The target was a DUF6193 family natural product biosynthesis protein from an unclassified Streptomyces.

Target sequence (residues cited without a prefix): MAVVAPFLRIWELAEARERGETEAVAVRWRRLREAAARMPDTALHDLVEAAFRQERLRALSPGRSTCRLTFSRRAAPPVRDDLPGAMPVGNGRYRVRFADGRLQELDGAAQAVAVILAALPGDAVPRT

Starting antibody Fv (heavy chain H:, light chain L:, each numbered sequentially): VH: QVQLQQSGPGLVKPSGTLSLTCAVSGASISSGYGWSWVRQSPGRGLEWIGGILSSGITVYSPSLKSRVTMSVDQPKNQFSLHLTSVTAADTAVYYCARNTYDLLYWGQGTLVTVSS VL: DIQLTQSPSSLSVSVGDRVTITCRASQAIGNELAWYQQKPGKAPKLLLYAARNLESGVPSRFSGSGSGTDFTLTISSLQPEDFATYYCQHSDEQIFFGGGTKVEIK

Co-folded model of the target and the binder:
Amino acid sequence: MAVVAPFLRIWELAEARERGETEAVAVRWRRLREAAARMPDTALHDLVEAAFRQERLRALSPGRSTCRLTFSRRAAPPVRDDLPGAMPVGNGRYRVRFADGRLQELDGAAQAVAVILAALPGDAVPRT
Amino acid sequence: QVQLQQSGPGLVKPSGTLSLTCAVSGASISSGYGWSWVRQSPGRGLEWIGGILSSGITVYSPSLKSRVTMSVDQPKNQFSLHLTSVTAADTAVYYCARNTYDLLYWGQGTLVTVSS
Amino acid sequence: DIQLTQSPSSLSVSVGDRVTITCRASQAIGNELAWYQQKPGKAPKLLLYAARNLESGVPSRFSGSGSGTDFTLTISSLQPEDFATYYCQHSDEQIFFGGGTKVEIK
């Protein structure tokens, strides 16, 4: 009996998209959480996990640019830079970048996530 | 042991279509592996073109997506690459490969020259 | 897109030398990096996966290290059969390769 690999990483997102946008978003979250968990510095992992606990952020497609956690309304390109995101800046602090480019530094991942949530536009969840 | 045997013309005219086929032996093409094409040229090094699953799901490199199609022939245990509108910049050694997770196991390669 | 930058692009070395090759990813990729060896006229051959795990049959003089963005392939004592070009690879929704490092005889 041949051993069937449960996932092939290159096609995982393409297969999930065939099942729907919710599945594609879930794949992006799982991959980001796994990648962050493997980093020696826990700062990004703490931020990602804090965001994952929030239902409204979990519904958005996550990404990263360098070390910055980003969000988009869809898992597929084009990716727009019109939602707030954040990055670790050392010593347990995080920098939130708003859609208009303003920056705010905060102590702790939970505080950064709270600021992101407060700054989400009302239409940030994909329409069904 | 899985083996990959490539076939196809080694010479293609500009604006034509490059077509290659990779025959798989030692495993079924439906065994859950992915099947990729990669090319190598002196100017660009290694460049992944794309891949296909036996279900027909494809992922193509964004830089080549508009010119690439791939297909699987399950009865013949083969997968194929078609690259359209070729130019001299498409001259390269083309490899087919099996994906085991993220890892590539390569065929021998075929030089394809695009020349008048 | 993720870019993999290898350095040096080439080096001239002697049998017995310790060789170190680096690969830098444009964003953090954990340990998700593979190394391939390619001899002239041949297809690339897998050496290491997940940054530091040797593929079956690869000699123990090869080792890998790194995580995040900076990765190293080391050959502890170069043998004549190790003159080749080495490539790093990362895969996610696409496959990305480094530009290669050619190891040549001095």

All structures and effects on binding described here were predicted by computation rather than measured.

## Round 1

L:Ser91Asp + L:Glu93Pro altered CDR-L3, where L:Ser91 grazed target Arg9 and L:Glu93 lay against Leu13 while forming a salt bridge with Arg28. The variant ranked lower than the starting design, which remained the baseline. No reliable binding pose emerged. Proline cannot pair with Arg28 and may have distorted the loop, although the aspartate could also have contributed.

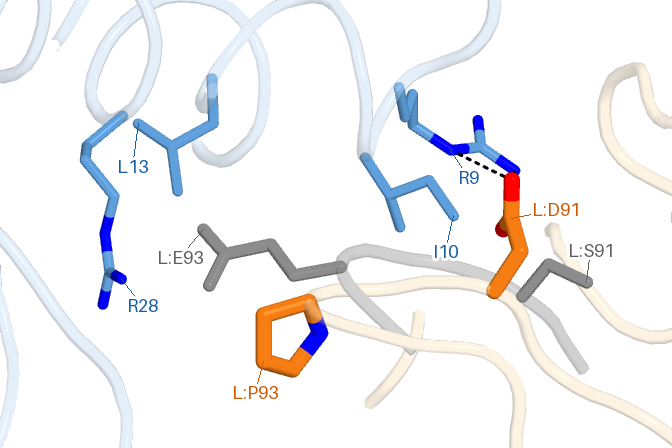
L:Ser91Asp + L:Glu93Pro near Arg9, Ile10, Leu13 and Arg28, with old side chains in gray, new ones in orange and target residues in blue. Dashes in these pictures mark polar contacts in a single prediction; only those that persist from model to model count as bonds in the text.

## Round 2

H:Tyr33Asn + H:Gly34Ala changed CDR-H1. Both original residues lightly touched Leu8, and the glycine also brushed Trp11. The calculation disfavored the pair. The complex was too uncertain to assign new contacts, and the faint original ones did not explain the result.

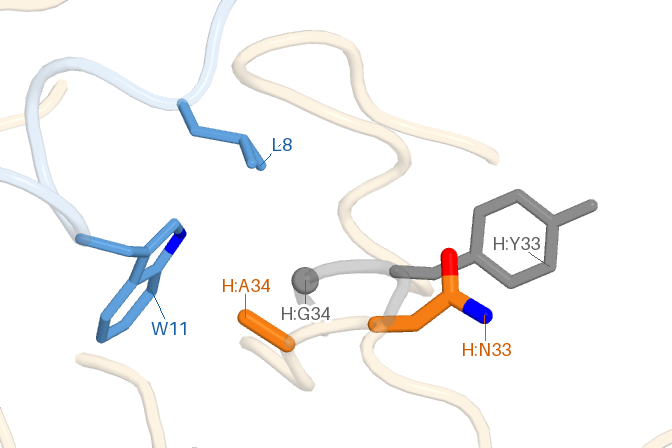
H:Tyr33Asn + H:Gly34Ala beside target Leu8 and Trp11.

## Round 3

In the same loop, H:Gly32Ser + H:Tyr33Leu replaced residues that only skimmed Leu8. These mutations were predicted to impair binding, and no dependable pose was found. As in round 2, a glycine and the tyrosine were removed together, so either might have mattered for loop shape.

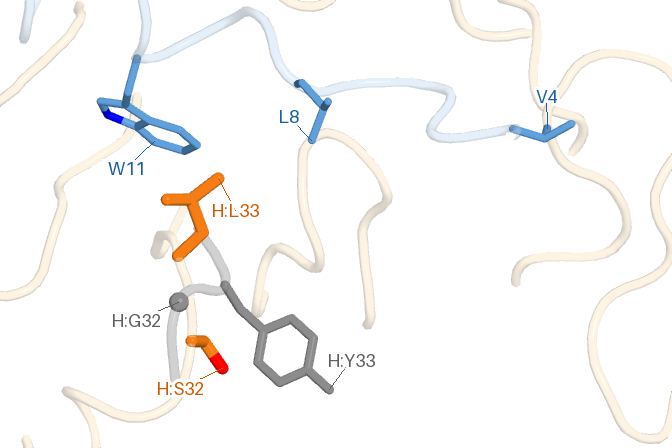
H:Gly32Ser + H:Tyr33Leu with target Val4, Leu8 and Trp11.

## Round 4

H:Gly51Ile + L:Glu93Gln combined a change in CDR-H2, where the glycine backbone hydrogen-bonded to Trp11, with neutralization of the glutamate paired with Arg28. This design ranked worse than the baseline and could not be placed reliably on the target. Crowding by the branched isoleucine and loss of the charge pair were both plausible causes.

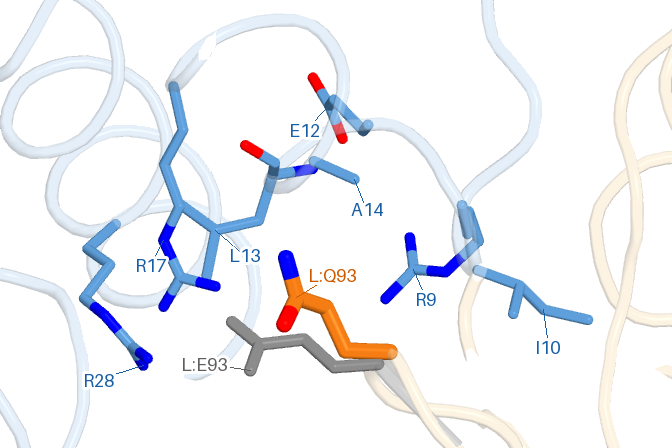
L:Glu93Gln overlaid on the baseline pose, among target residues including Ile10, Leu13, Arg17 and Arg28.

## Round 5

H:Gly51Ala + H:Ile57Thr + L:Glu93Asp revisited those contacts with Trp11 and Arg28 and also replaced an isoleucine resting against Glu15 and Glu18. The combination was disfavored, with its binding mode unresolved. Aspartate kept the charge but may have lacked the reach for Arg28, while threonine offered less nonpolar surface to the target helix. No mutation was tested alone.

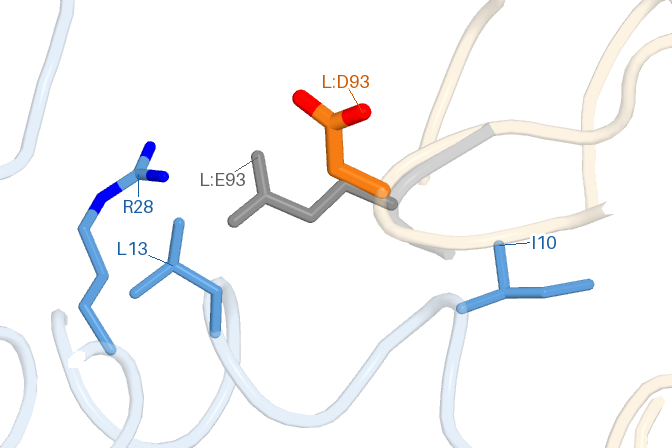
L:Glu93Asp superimposed on the baseline pose near target Ile10, Leu13 and Arg28.

## Round 6

L:Ile29Arg + L:Gly30Leu + L:Glu93Gly spanned CDR-L1 and CDR-L3. L:Ile29 had no persistent target contact, L:Gly30 grazed Arg38, and L:Glu93 engaged Leu13 and Arg28. The variant ranked lower and gave no trustworthy complex. Losing the salt bridge was again a possible cause, as was disturbing CDR-L1 with a charge in place of a hydrophobic residue.

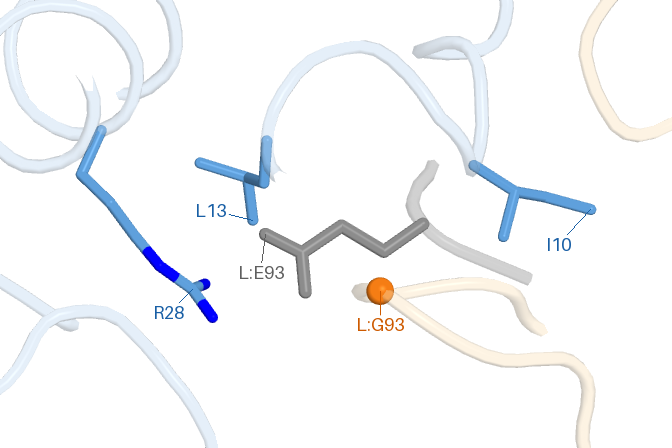
L:Glu93Gly with target Ile10, Leu13 and Arg28.

## Round 7

H:Gly32Asn + H:Gly34Ser + H:Val59Gly added side chains to glycines bordering Leu8 and removed a valine side chain seated against Ile10 and Trp11. Binding was predicted to be impaired, and the pose was uncertain. Removing the valine probably sacrificed hydrophobic packing, though the CDR-H1 mutations may also have restricted that loop.

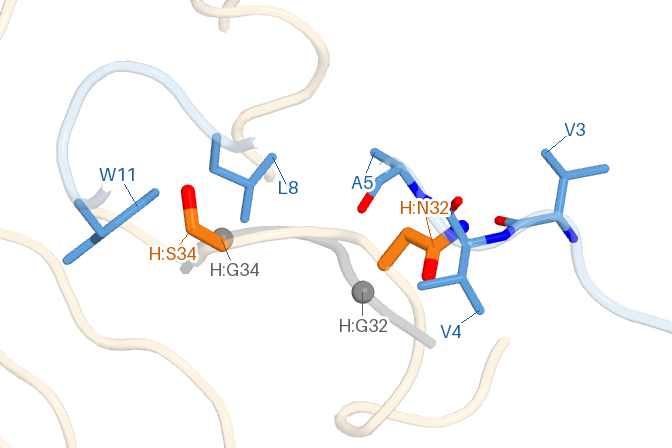
H:Gly32Asn + H:Gly34Ser overlaid on the baseline pose near target Val4, Ala5, Leu8 and Trp11.

## Round 8

H:Gly51Tyr + H:Asn99Tyr + L:Ser91Arg enlarged three residues. H:Gly51 and H:Asn99 both contacted Trp11, and L:Ser91 lightly touched Arg9. The calculation disfavored this set and returned no clear binding arrangement. The new rings may have crowded Trp11, and an arginine near Arg9 risked charge repulsion.

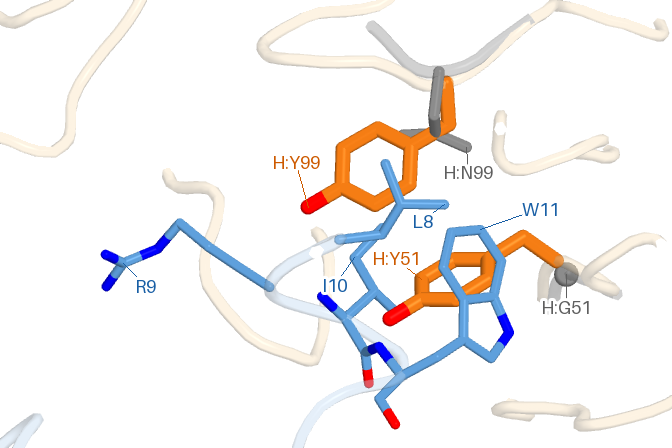
H:Gly51Tyr + H:Asn99Tyr placed on the baseline pose beside target Leu8, Arg9, Ile10 and Trp11.

## Round 9

H:Ser36Ala + L:Ile95Arg replaced a serine at the edge of Trp11 and an isoleucine nestled against Ile10. The pair ranked worse, so the starting design was still the baseline. No new contacts could be assigned reliably. Target Ile10 had been surrounded by the nonpolar H:Trp48, H:Val59 and L:Ile95, a setting probably ill suited to a charged side chain.

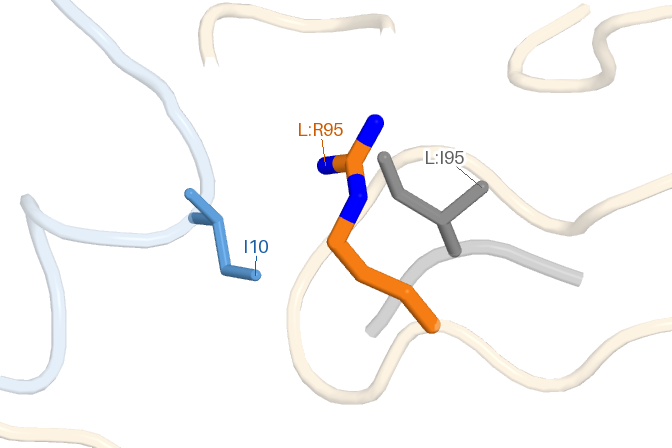
L:Ile95Arg next to target Ile10.

## Round 10

L:Gln27Glu + L:Asp92Leu changed a glutamine lying against Thr66 and an aspartate whose backbone hydrogen-bonded to the backbone of Ile10. The pair was predicted to improve binding and became the baseline.

L:Glu27 formed a salt bridge with Arg64. L:Leu92 retained the backbone bond and packed against Arg9 and Arg31. Nearby, L:Ser91 gained packing with Ile10, and L:Glu93 a salt bridge with Arg31. Arginine offers both a charged tip and an aliphatic stem, so the glutamate and leucine may have suited different parts of these target side chains. Their contributions were not separated.

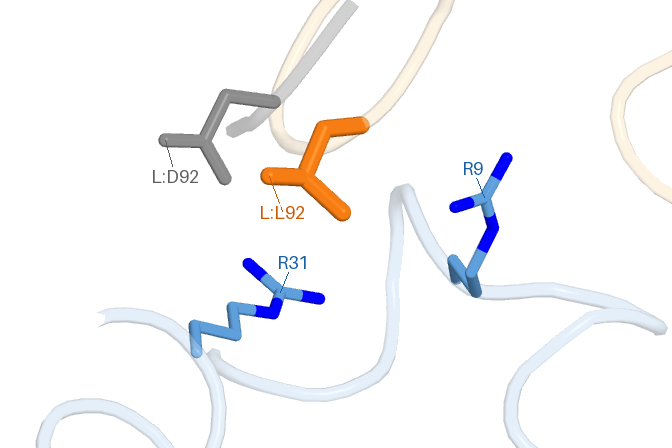
L:Asp92Leu with target Arg9 and Arg31.

## Round 11

H:Gly32Arg + H:Thr100Gly + L:Leu92Tyr was built on the new baseline. H:Gly32 skimmed Leu8, H:Thr100 had no consistent target contact, and L:Leu92 engaged Arg9, Ile10 and Arg31. The variant ranked far higher, and all three mutations were carried forward.

The pose shifted. L:Tyr92 packed against Arg31 and Ala35, hydrogen-bonded to the backbones of Arg31 and Leu32, and bonded to Arg31 through its own backbone. L:Glu27 gained packing with Arg64 and hydrogen bonds to the Thr66 and Cys67 backbones. Meanwhile, H:Gly51 lost its bond to Trp11, H:Asn99 its packing with Trp11, and H:Val59 its packing with Ile10.

Tyrosine, with a ring for packing and a hydroxyl for hydrogen bonding, appeared well matched to this helix. H:Arg32 and H:Gly100 merely brushed Phe7, but they could have enabled the shift, so the gain belonged to the set.

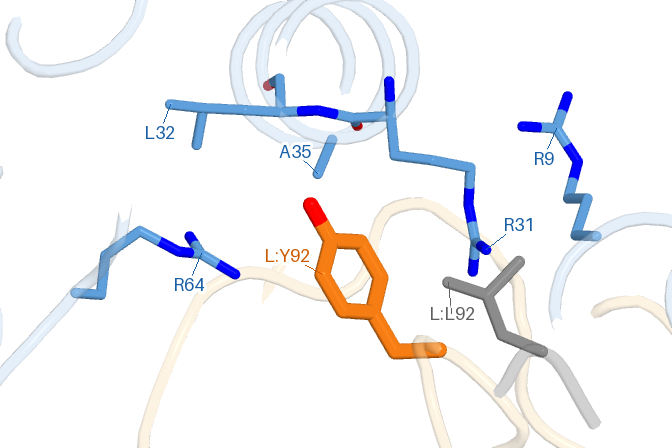
L:Leu92Tyr among target Arg9, Arg31, Leu32, Ala35 and Arg64.

## Round 12

H:Leu53Phe + L:Ile29Asp replaced a leucine resting on Trp11 and Glu15 and an isoleucine that now grazed Ala35. The calculation strongly disfavored the pair, and no reliable pose was obtained. A rigid phenyl ring may have fitted poorly against the helix. Alternatively, a charge at L:29 may have unsettled CDR-L1, as suggested for round 6.

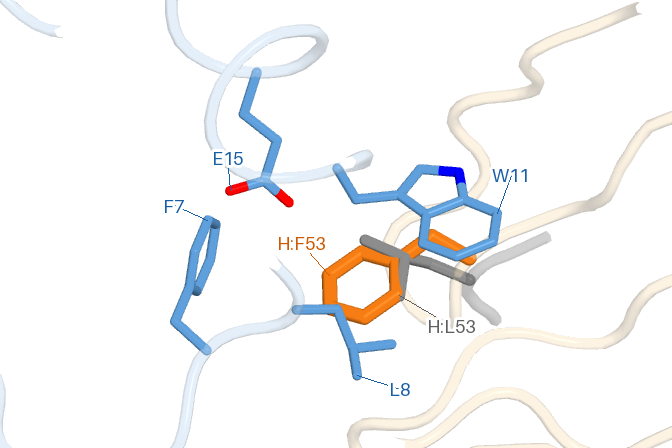
H:Leu53Phe near target Phe7, Leu8, Trp11 and Glu15.

## Round 13

H:Gly34Arg + H:Val59Ser altered a glycine in faint contact with Phe7 and Trp11 and a valine still packed against Trp11. This variant ranked far worse than the round 11 baseline, and its placement was uncertain. Consistent with earlier mutations at these sites, H:34 may have had little room for a side chain, and H:59 may have needed a hydrophobic one.

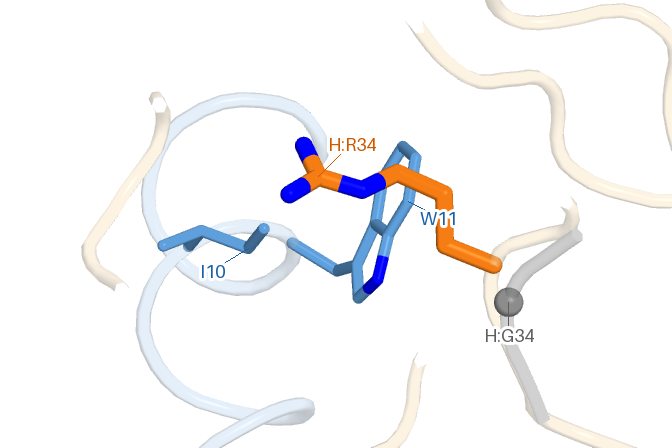
H:Gly34Arg superimposed on the baseline pose beside target Ile10 and Trp11.

## Round 14

H:Leu53Arg + H:Tyr101His changed the leucine contacting Trp11 and Glu15, together with a CDR-H3 tyrosine lying against Ala5 and Pro6. The design ranked better and took over as the baseline.

H:Arg53 preserved the packing against Trp11 and formed a salt bridge with Glu15. H:His101 made only glancing contacts with Ala2, Val4, Phe7 and Leu8. Unlike phenylalanine, the flexible arginine could complement both the indole and the carboxylate. That offered a likely explanation, although an effect of the histidine could not be excluded.

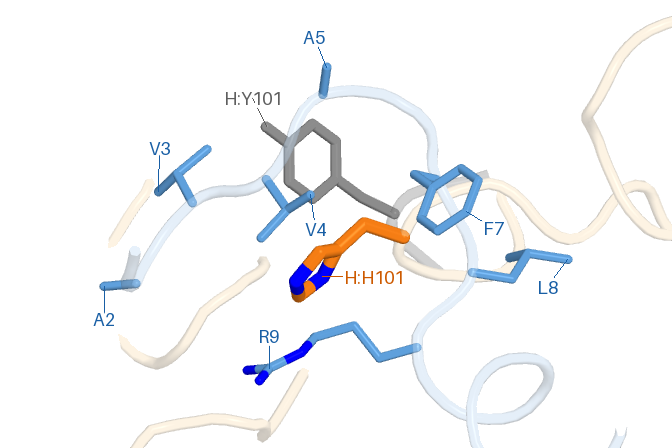
H:Tyr101His among target residues including Ala2, Val4, Ala5, Phe7 and Leu8.

## Round 15

H:Gly34Ala + H:Ile57Ala + H:Gly100Ala introduced an alanine into each heavy-chain CDR. H:Ile57 lay along Trp11, Glu15 and Glu18, while H:Gly34 brushed Leu8 and Trp11, and H:Gly100 Phe7 and Leu8. The set was predicted to impair binding greatly and was not retained. With no dependable pose, the cause remained open: shortening the isoleucine probably removed helix packing, and either glycine replacement could have strained its loop.

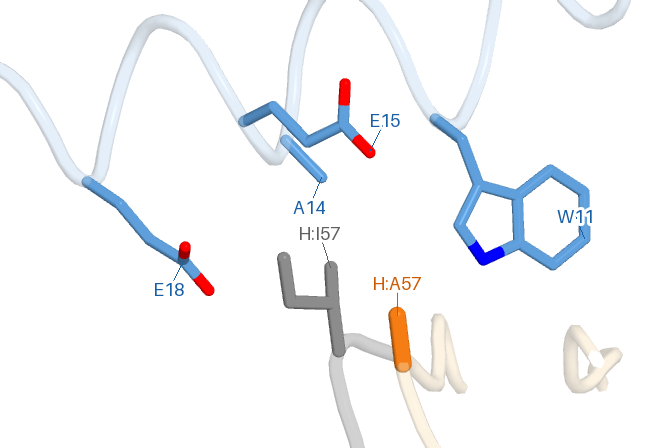
H:Ile57Ala with target Trp11, Ala14, Glu15 and Glu18.

## Final design and target preferences

The best design came from round 14 and ranked far higher than the start. It carried H:Gly32Arg + H:Leu53Arg + H:Thr100Gly + H:Tyr101His + L:Gln27Glu + L:Asp92Tyr.

Final sequence: VH: QVQLQQSGPGLVKPSGTLSLTCAVSGASISSRYGWSWVRQSPGRGLEWIGGIRSSGITVYSPSLKSRVTMSVDQPKNQFSLHLTSVTAADTAVYYCARNGHDLLYWGQGTLVTVSS VL: DIQLTQSPSSLSVSVGDRVTITCRASEAIGNELAWYQQKPGKAPKLLLYAARNLESGVPSRFSGSGSGTDFTLTISSLQPEDFATYYCQHSYEQIFFGGGTKVEIK

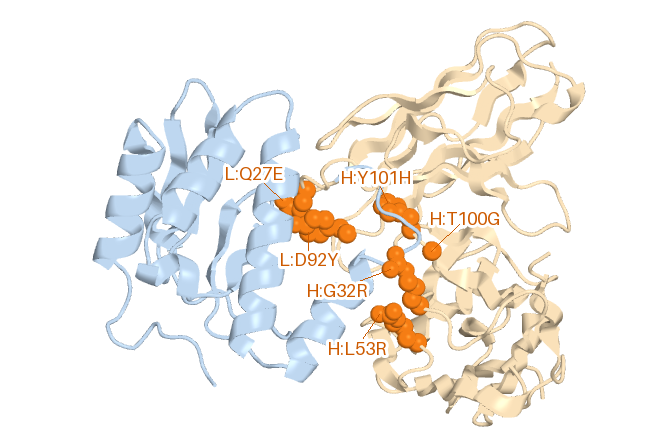
The whole final complex, with the target in pale blue, the binder in pale orange and side chains that differ from the start as orange spheres.

The predictions favored hydrophobic cover for target Ile10 and Trp11, supplied by H:Trp48 and L:Ile95 for the former and H:Ile57 and H:Val59 for the latter. Alongside, they favored a long, positive side chain at H:53, able to lie on Trp11 and reach Glu15.

Toward the target's arginines, the preferred light chain was acidic, with L:Glu27 beside Arg64 and the Thr66 and Cys67 backbones, L:Glu32 paired with Arg9 and Arg31, and L:Glu93 paired with Arg28. A hydrogen-bonding aromatic residue, L:Tyr92, suited the helix at Arg31, Leu32 and Ala35.

The calculation disfavored designs that enlarged H:Gly34 or H:Gly51, trimmed H:Ile57 or H:Val59, replaced H:Tyr33 or L:Glu93, or put a charge at L:29 or L:95. Because every round combined mutations, these preferences for individual positions remained inferences.